A binder for this site faced an awkward piece of chemistry. The surface was rich in aspartate, asparagine and glycine, with only a proline and a few alanines as obvious nonpolar footholds. Covering it meant stripping water from charged and polar groups, and somehow repaying that cost.

The target was a RICIN domain-containing protein from Halobacteria, possibly a single domain of it: MSEGTYRLTNANSGKFLEVANADTSDGANVRQYADTGHPCQEWDVSANGDGTYTFTNANSGKFLEVAGAGTSDGDNVRQYADTGSPCQDWIVLDNGDGTVSLENANSGKVAEVYEASTADGANVVQWSSNGGAWQRWNLQQI

The starting design was a 64-residue helical minibinder: MKAFLERLKEYIKNNDLTEKQIISYRIFLFKQLKKYPGDDEIRAVLFEIFYILRQKEKAIKAAQ

Computed backbone of the complex, before any changes:
Amino acid sequence: MSEGTYRLTNANSGKFLEVANADTSDGANVRQYADTGHPCQEWDVSANGDGTYTFTNANSGKFLEVAGAGTSDGDNVRQYADTGSPCQDWIVLDNGDGTVSLENANSGKVAEVYEASTADGANVVQWSSNGGAWQRWNLQQI
Amino acid sequence: MKAFLERLKEYIKNNDLTEKQIISYRIFLFKQLKKYPGDDEIRAVLFEIFYILRQKEKAIKAAQ
């Protein structure tokens, strides 16, 4: 995966991975939402050199993470300051169909839109990989 | 394993590292994380080392 700034759309809903309400605070939630054009829907992707990547929100500078370094299905995905924790490290899995899955390096689980929702504001969590479209993302380098 | 990781943590904390060394340590740490998924004590030390390696990496980048 090339480093750079990306917008990510869920393959099920077509909606964008964003930090809710353009919030800049630690712990602010990550969700899907319709295209707003706001930088809270843009992610700077950086390679760690070991096959993992960090995703930092272009609006806040904060890192995409699984809250509390959780390892369970349904654990929340949020933004947080750089802690160096492996819960802020992601493996980008090529699905072979033009989409990717985002595997959390701490848990081995993938980022998904909760319950396969297509709604604006639907939450993003980690879950065991199951091949569903709501666990797949389109990358758009900008 | 915990005692070894505590010693490794102190070594890393007290020494300058190259980017290649940081990558090698990160690969090792991920292997341990997979090997001990339910061991909270080992995982806590691993997370401390990840944090220190991140600070070392940031310091290298800032000097470039």

Every structure and outcome here was computed, so the effects on binding are reasonable guesses rather than measurements.

At the start, the binder's second helix brought I23, R26, I27, F30 and L33 to the target, and its third brought R43, F47, F50, R54 and K58. Each round edited the working design, the best one so far.

## Round 1: position 30

Following F to W at position 30, the complex showed severely impaired predicted binding. F30 had nestled among the target's T52, P86, D89 and A105, whereas the tryptophan variant could not be placed reliably. The larger ring may simply not have fitted.

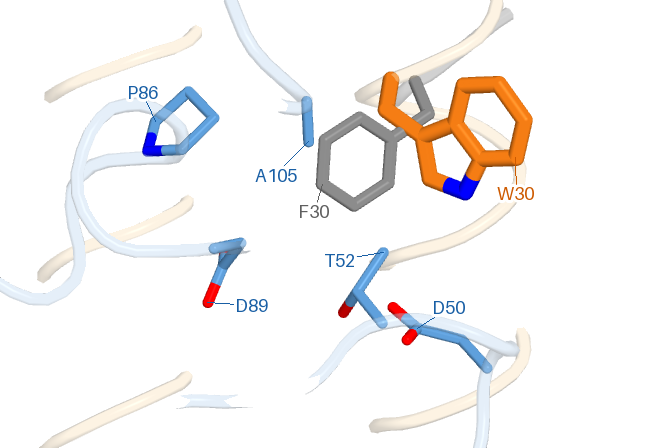
F to W at position 30 near target D50, T52, P86, D89 and A105, with the old side chain gray, the new one orange and the target's residues blue. Dashes in these pictures mark polar contacts in a single prediction; the discussion ignores those that don't recur across predictions.

## Round 2: position 49

The variant with I to M at position 49 was expected to bind more strongly, and it became the working design. Neither side chain, on the third helix, kept in touch with the target, so contacts did not explain the gain. Methionine generally suits helices better than isoleucine, which might have helped.

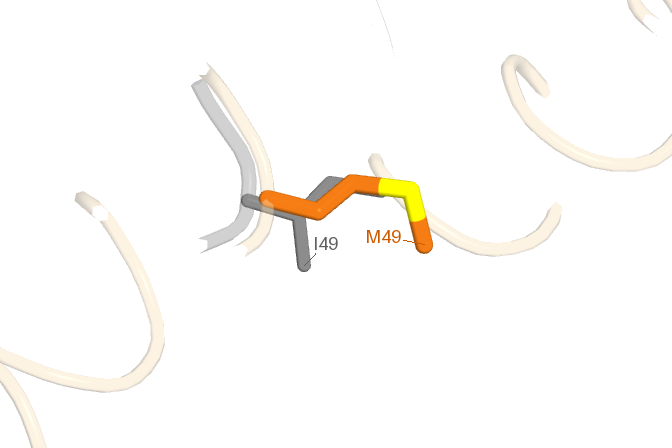
I to M at position 49, with no target residue close enough to draw.

## Round 3: positions 23, 30, 47 and 51

Grafting on I to H at position 23, F to G at 30, F to W at 47 and Y to G at 51 greatly loosened the predicted grip. No trustworthy complex emerged. I23 had rested against the target's G49 and D50, F47 against its A69 and P86, and Y51 had grazed its T83 and G84. The glycines removed rings and may have destabilized both helices, but no single edit could be blamed.

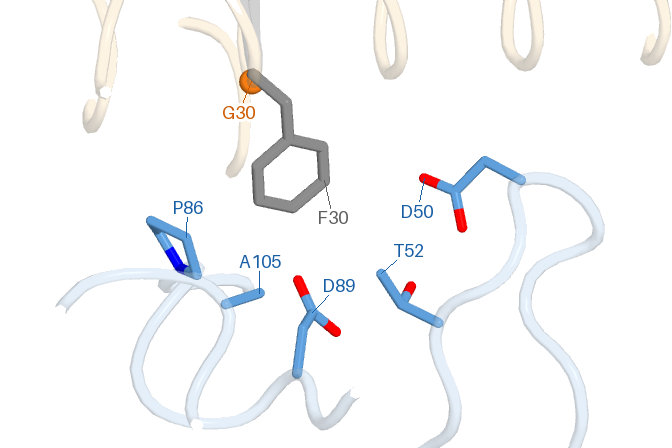
F to G at position 30, laid onto the earlier design's pose, near target T52, P86, D89 and A105.

## Round 4: position 47

After F to L at position 47, computed binding fell sharply. Leucine still met the target's P86 but no longer reached A69, and a new hydrogen bond from binder R43 to the backbone of target N106 did not compensate. Apparently, being hydrophobic was not enough here.

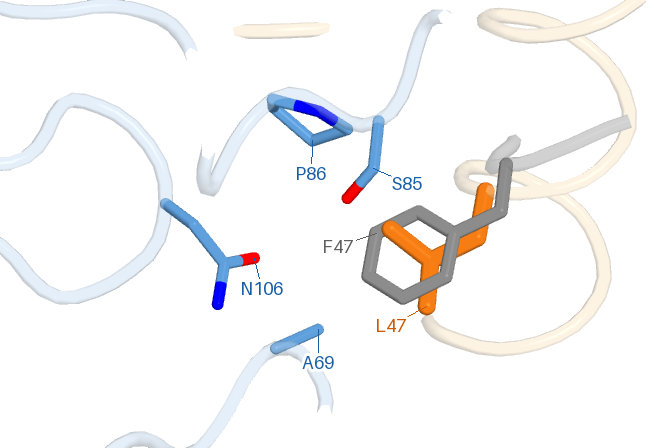
F to L at position 47 near target A69, S85, P86 and N106.

## Round 5: position 23

The variant with I to S at position 23 was predicted to bind far more weakly. Isoleucine had covered the target's loop at G49 and D50, while serine only brushed those residues and N48. Glycine leaves its backbone exposed, and a nonpolar side chain probably made a better lid for it.

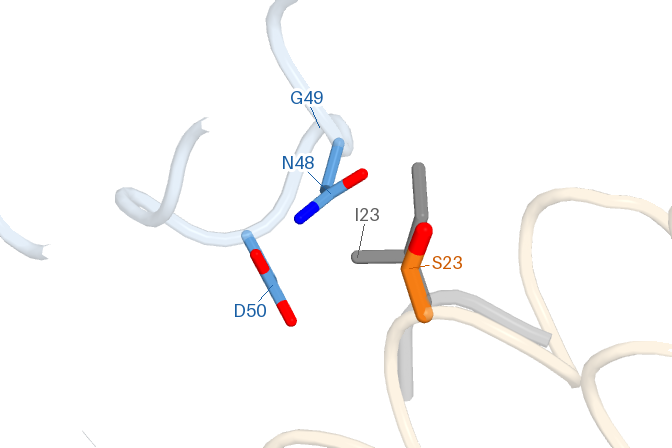
I to S at position 23 near target N48, G49 and D50.

## Round 6: position 47

Introducing F to M at position 47 loosened the modelled grip. Like leucine, methionine kept the target's P86 and lost A69, although the penalty was smaller. Both results suggested that spanning those residues mattered.

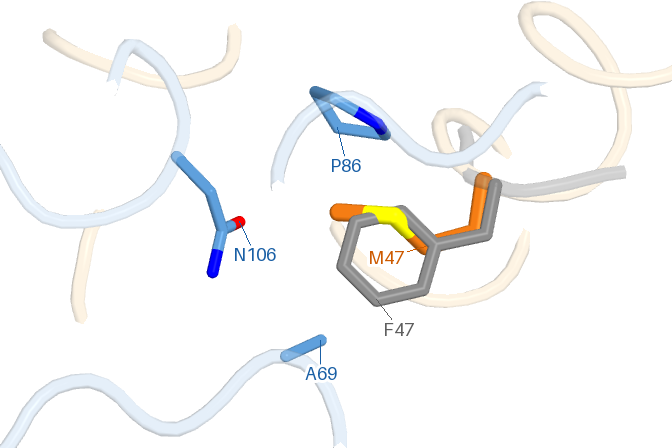
F to M at position 47 near target A69, P86 and N106.

## Round 7: position 43

Following R to I at position 43, predicted binding was badly impaired. Arginine, on the third helix, had hydrogen-bonded to the target's N106, and the variant had no dependable docking position. That left open whether the trouble lay in losing arginine or in adding isoleucine.

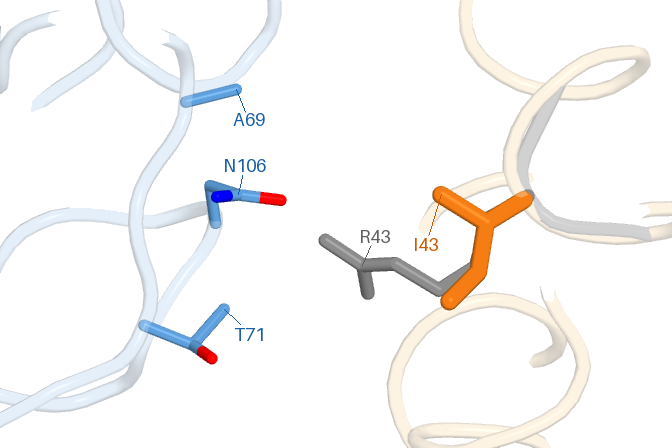
R to I at position 43, laid onto the earlier design's pose, near target A69, T71 and N106.

## Round 8: position 50

The F to M variant at position 50 was expected to bind much more weakly. The binder's F50 had lain against the target's P86, and with methionine the complex became uncertain. Aromatic faces pair well with proline rings, an interaction that a flexible chain probably could not replace.

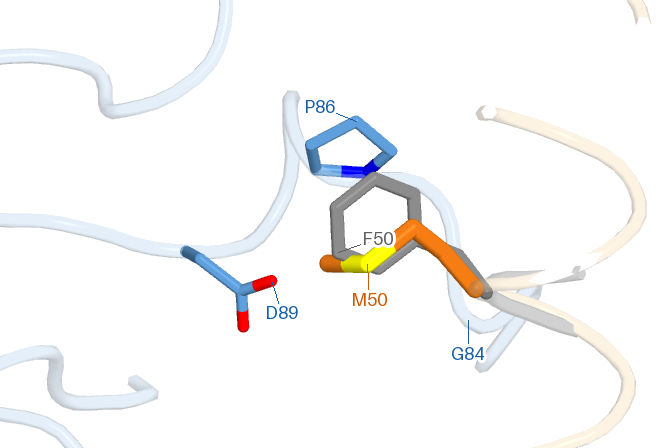
F to M at position 50 near target G84, P86 and D89.

## Round 9: positions 26, 30, 47 and 50

Combining R to Y at position 26, F to Q at 30, F to I at 47 and F to H at 50 drastically weakened the computed grip. No convincing arrangement was found. R26 had formed salt bridges with the target's D50 and D89 and a hydrogen bond with T52. That charge vanished along with the phenylalanines around target P86, so the individual costs could not be separated.

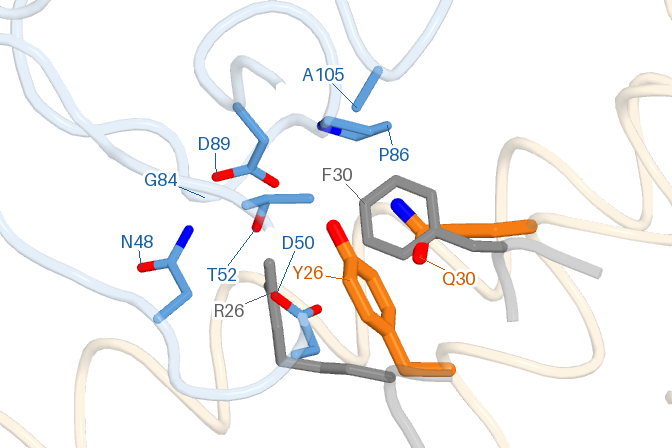
F to Q at position 30 and R to Y at 26, laid onto the earlier design's pose, near target D50, T52, P86 and D89.

## Round 10: positions 7, 30, 34 and 55

Following R to K at position 7, F to L at 30, K to R at 34 and Q to K at 55, the complex showed impaired predicted binding. Leucine lost the target's P86 and D89 and only skimmed D50, T52 and A105. R34 gained a salt bridge to target E103 and hydrogen bonds to the backbone of N104 and A105, while positions 7 and 55 stayed out of contact. The new polar links plausibly fell short of replacing the ring.

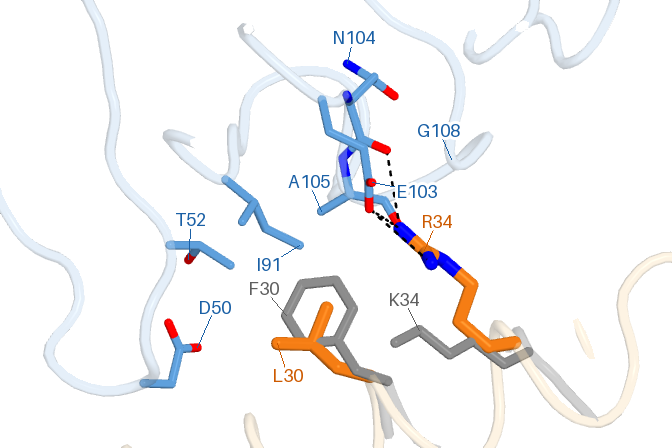
F to L at position 30 and K to R at 34 near target T52, E103, N104 and A105.

## Round 11: position 30

The variant with F to I at position 30 was predicted to bind far more weakly. The contacts with target T52, P86, D89 and A105 gave way to a complex that could not be modelled with confidence. Since tryptophan had also fared badly, this spot seemed to select for shape as well as hydrophobicity.

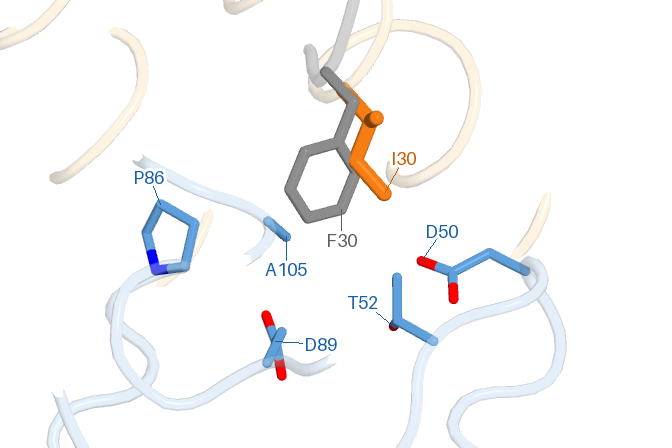
F to I at position 30 near target T52, P86, D89 and A105.

## Round 12: positions 23, 30, 43 and 47

Grafting on I to V at position 23, F to Y at 30, R to V at 43 and F to Y at 47 left the predicted grip about the same, and the working design stayed. Valine still covered the target's G49 and D50. Both tyrosines kept the phenylalanines' contacts, with Y30 adding a hydrogen bond to target D89 and Y47 one to N106, which V43 no longer reached. Preserving ring shape seemed acceptable, though gains and losses might have cancelled.

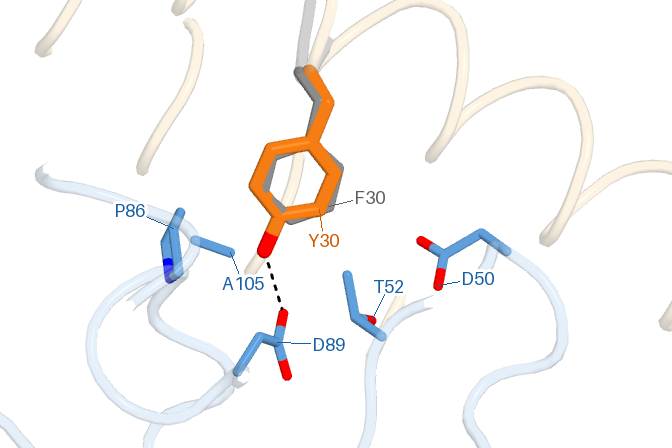
F to Y at position 30 near target T52, P86, D89 and A105.

## Round 13: positions 26, 50, 51 and 54

After R to Y at position 26, F to D at 50, Y to D at 51 and R to M at 54, computed binding dropped steeply. No reliable complex remained. R54 had lain against the target's D82 and G84, forming a salt bridge with D82. Removing both arginines and adding aspartates probably set up repulsion with this acidic surface, and the ring at position 50 was gone too.

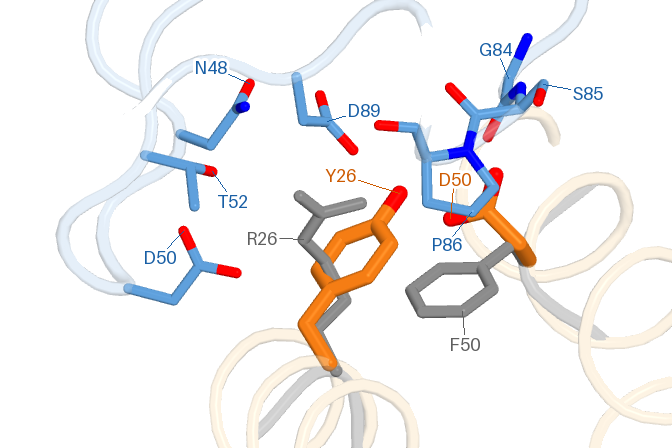
R to Y at position 26 and F to D at 50, laid onto the earlier design's pose, near target D50, T52, P86 and D89.

## Round 14: position 57

The E to F variant at position 57 was expected to bind more strongly, and it became the working design. Glutamate had made no lasting contact, whereas phenylalanine, further along the third helix, settled against the target's N48. Binder Y51 now met target T83 and R54 gained a salt bridge to D89, while R43 lost its hydrogen bond to N106. Both the added surface and the removal of a negative charge could have helped.

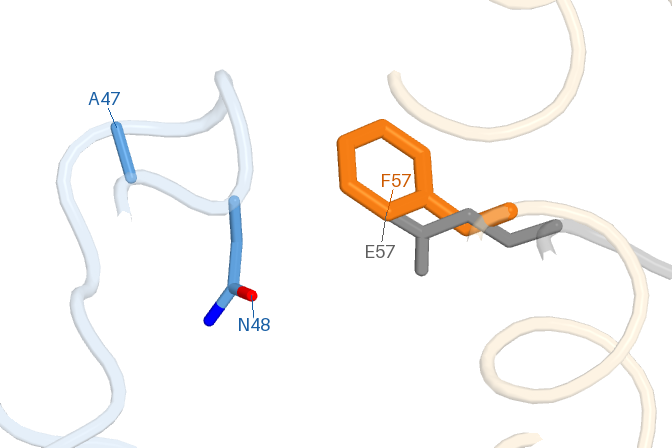
E to F at position 57 near target A47 and N48.

## Round 15: positions 16, 35, 43 and 55

Adding D to E at position 16, K to E at 35, R to V at 43 and Q to R at 55 improved the modelled grip, and all four were carried forward. R43 had only grazed the target's A69, T71 and N106, and Q55 its D82. None of the replacements held a contact, so the gain was unexplained. Arginine at 43 was evidently dispensable here, which suggested that its loss alone did not account for the isoleucine result.

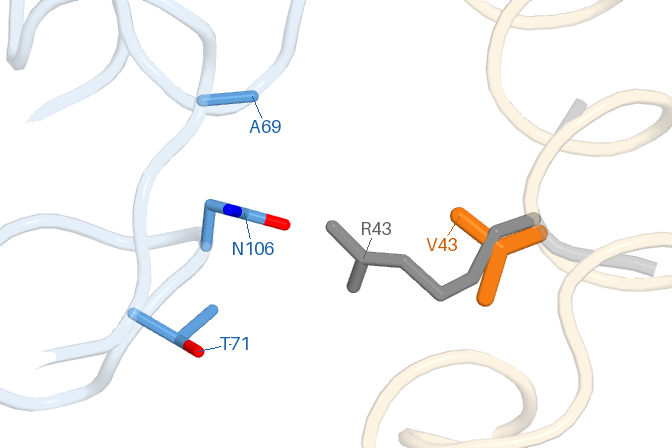
R to V at position 43 near target A69, T71 and N106.

## Round 16: position 40

Following D to P at position 40, predicted binding was essentially unchanged, and the edit was not kept. Neither residue engaged the target. Proline often breaks helices, but was probably tolerated this near the start of the third.

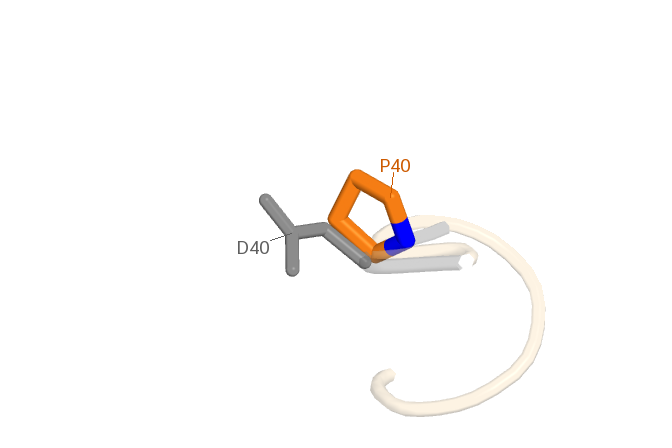
D to P at position 40, with no target residue close enough to draw.

## Round 17: position 7

The R to K variant at position 7 was expected to bind on par with the working design, which stayed in place. This first-helix edit preserved the charge, and neither side chain contacted the target.

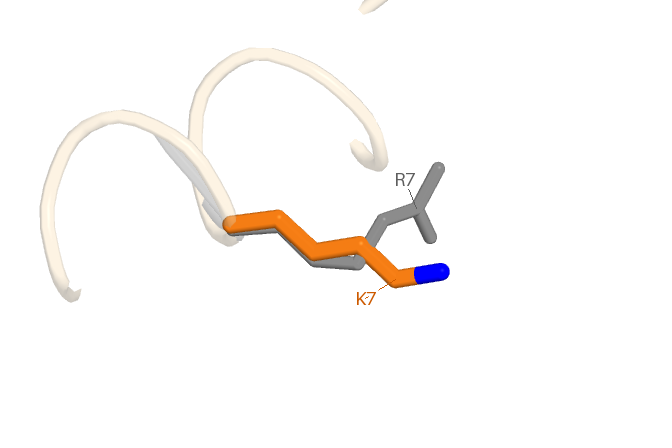
R to K at position 7, with no target residue close enough to draw.

## Round 18: position 47

Grafting on F to H at position 47 loosened the predicted grip. Histidine kept the target's P86 and hydrogen-bonded to N106, but lost A69. Tyrosine had made that bond while retaining A69, which again suggested that reach mattered.

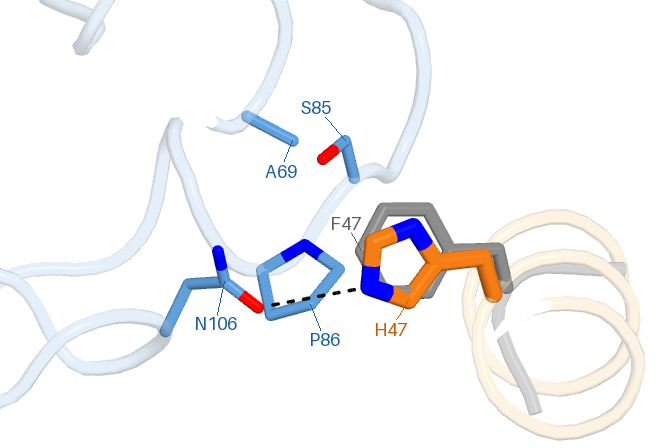
F to H at position 47 near target A69, P86 and N106.

## What the predictions favor

The best design carried the edits from rounds 2, 14 and 15, and was predicted to bind far better than the start, with a confidently modelled interface.

Its sequence was: MKAFLERLKEYIKNNELTEKQIISYRIFLFKQLKEYPGDDEIVAVLFEMFYILRRKFKAIKAAQ

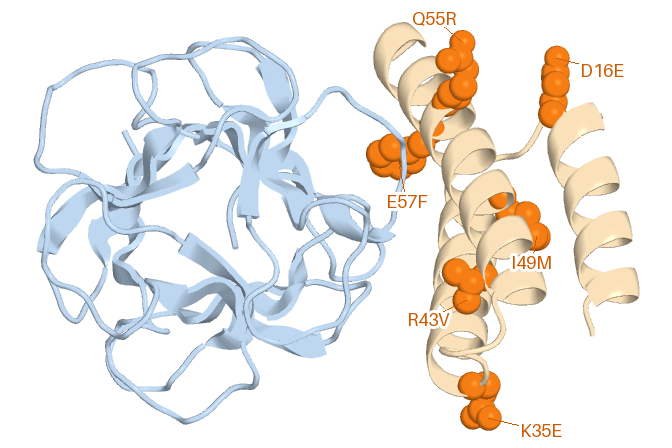
The whole final complex, with the target pale blue, the binder pale orange and side chains that differ from the start as orange spheres.

The predictions favored aromatic rings around the target's P86, at binder positions 30, 47 and 50, with L33 alongside. Phenylalanine served at all three, and tyrosine was tolerated at 30 and 47 in combination with other edits. Position 47 apparently needed to reach target A69 as well. The target's G49 and D50 suited a nonpolar side chain at 23, supported by I27, and phenylalanine at 57 extended the interface to target N48.

Positive charges met the target's aspartates: R26 paired with D50 and D89, R54 with D82 and D89, and K58 with D82. Their individual value remained an inference, since the arginines were only replaced in groups and K58 was never edited.

The predictions argued against nonaromatic replacements for the central rings, tryptophan at 30, histidine at 47, serine at 23 and isoleucine at 43, and more tentatively against new acids facing the site. Extra hydrogen bonds did not rescue variants that gave up the close fit of those rings.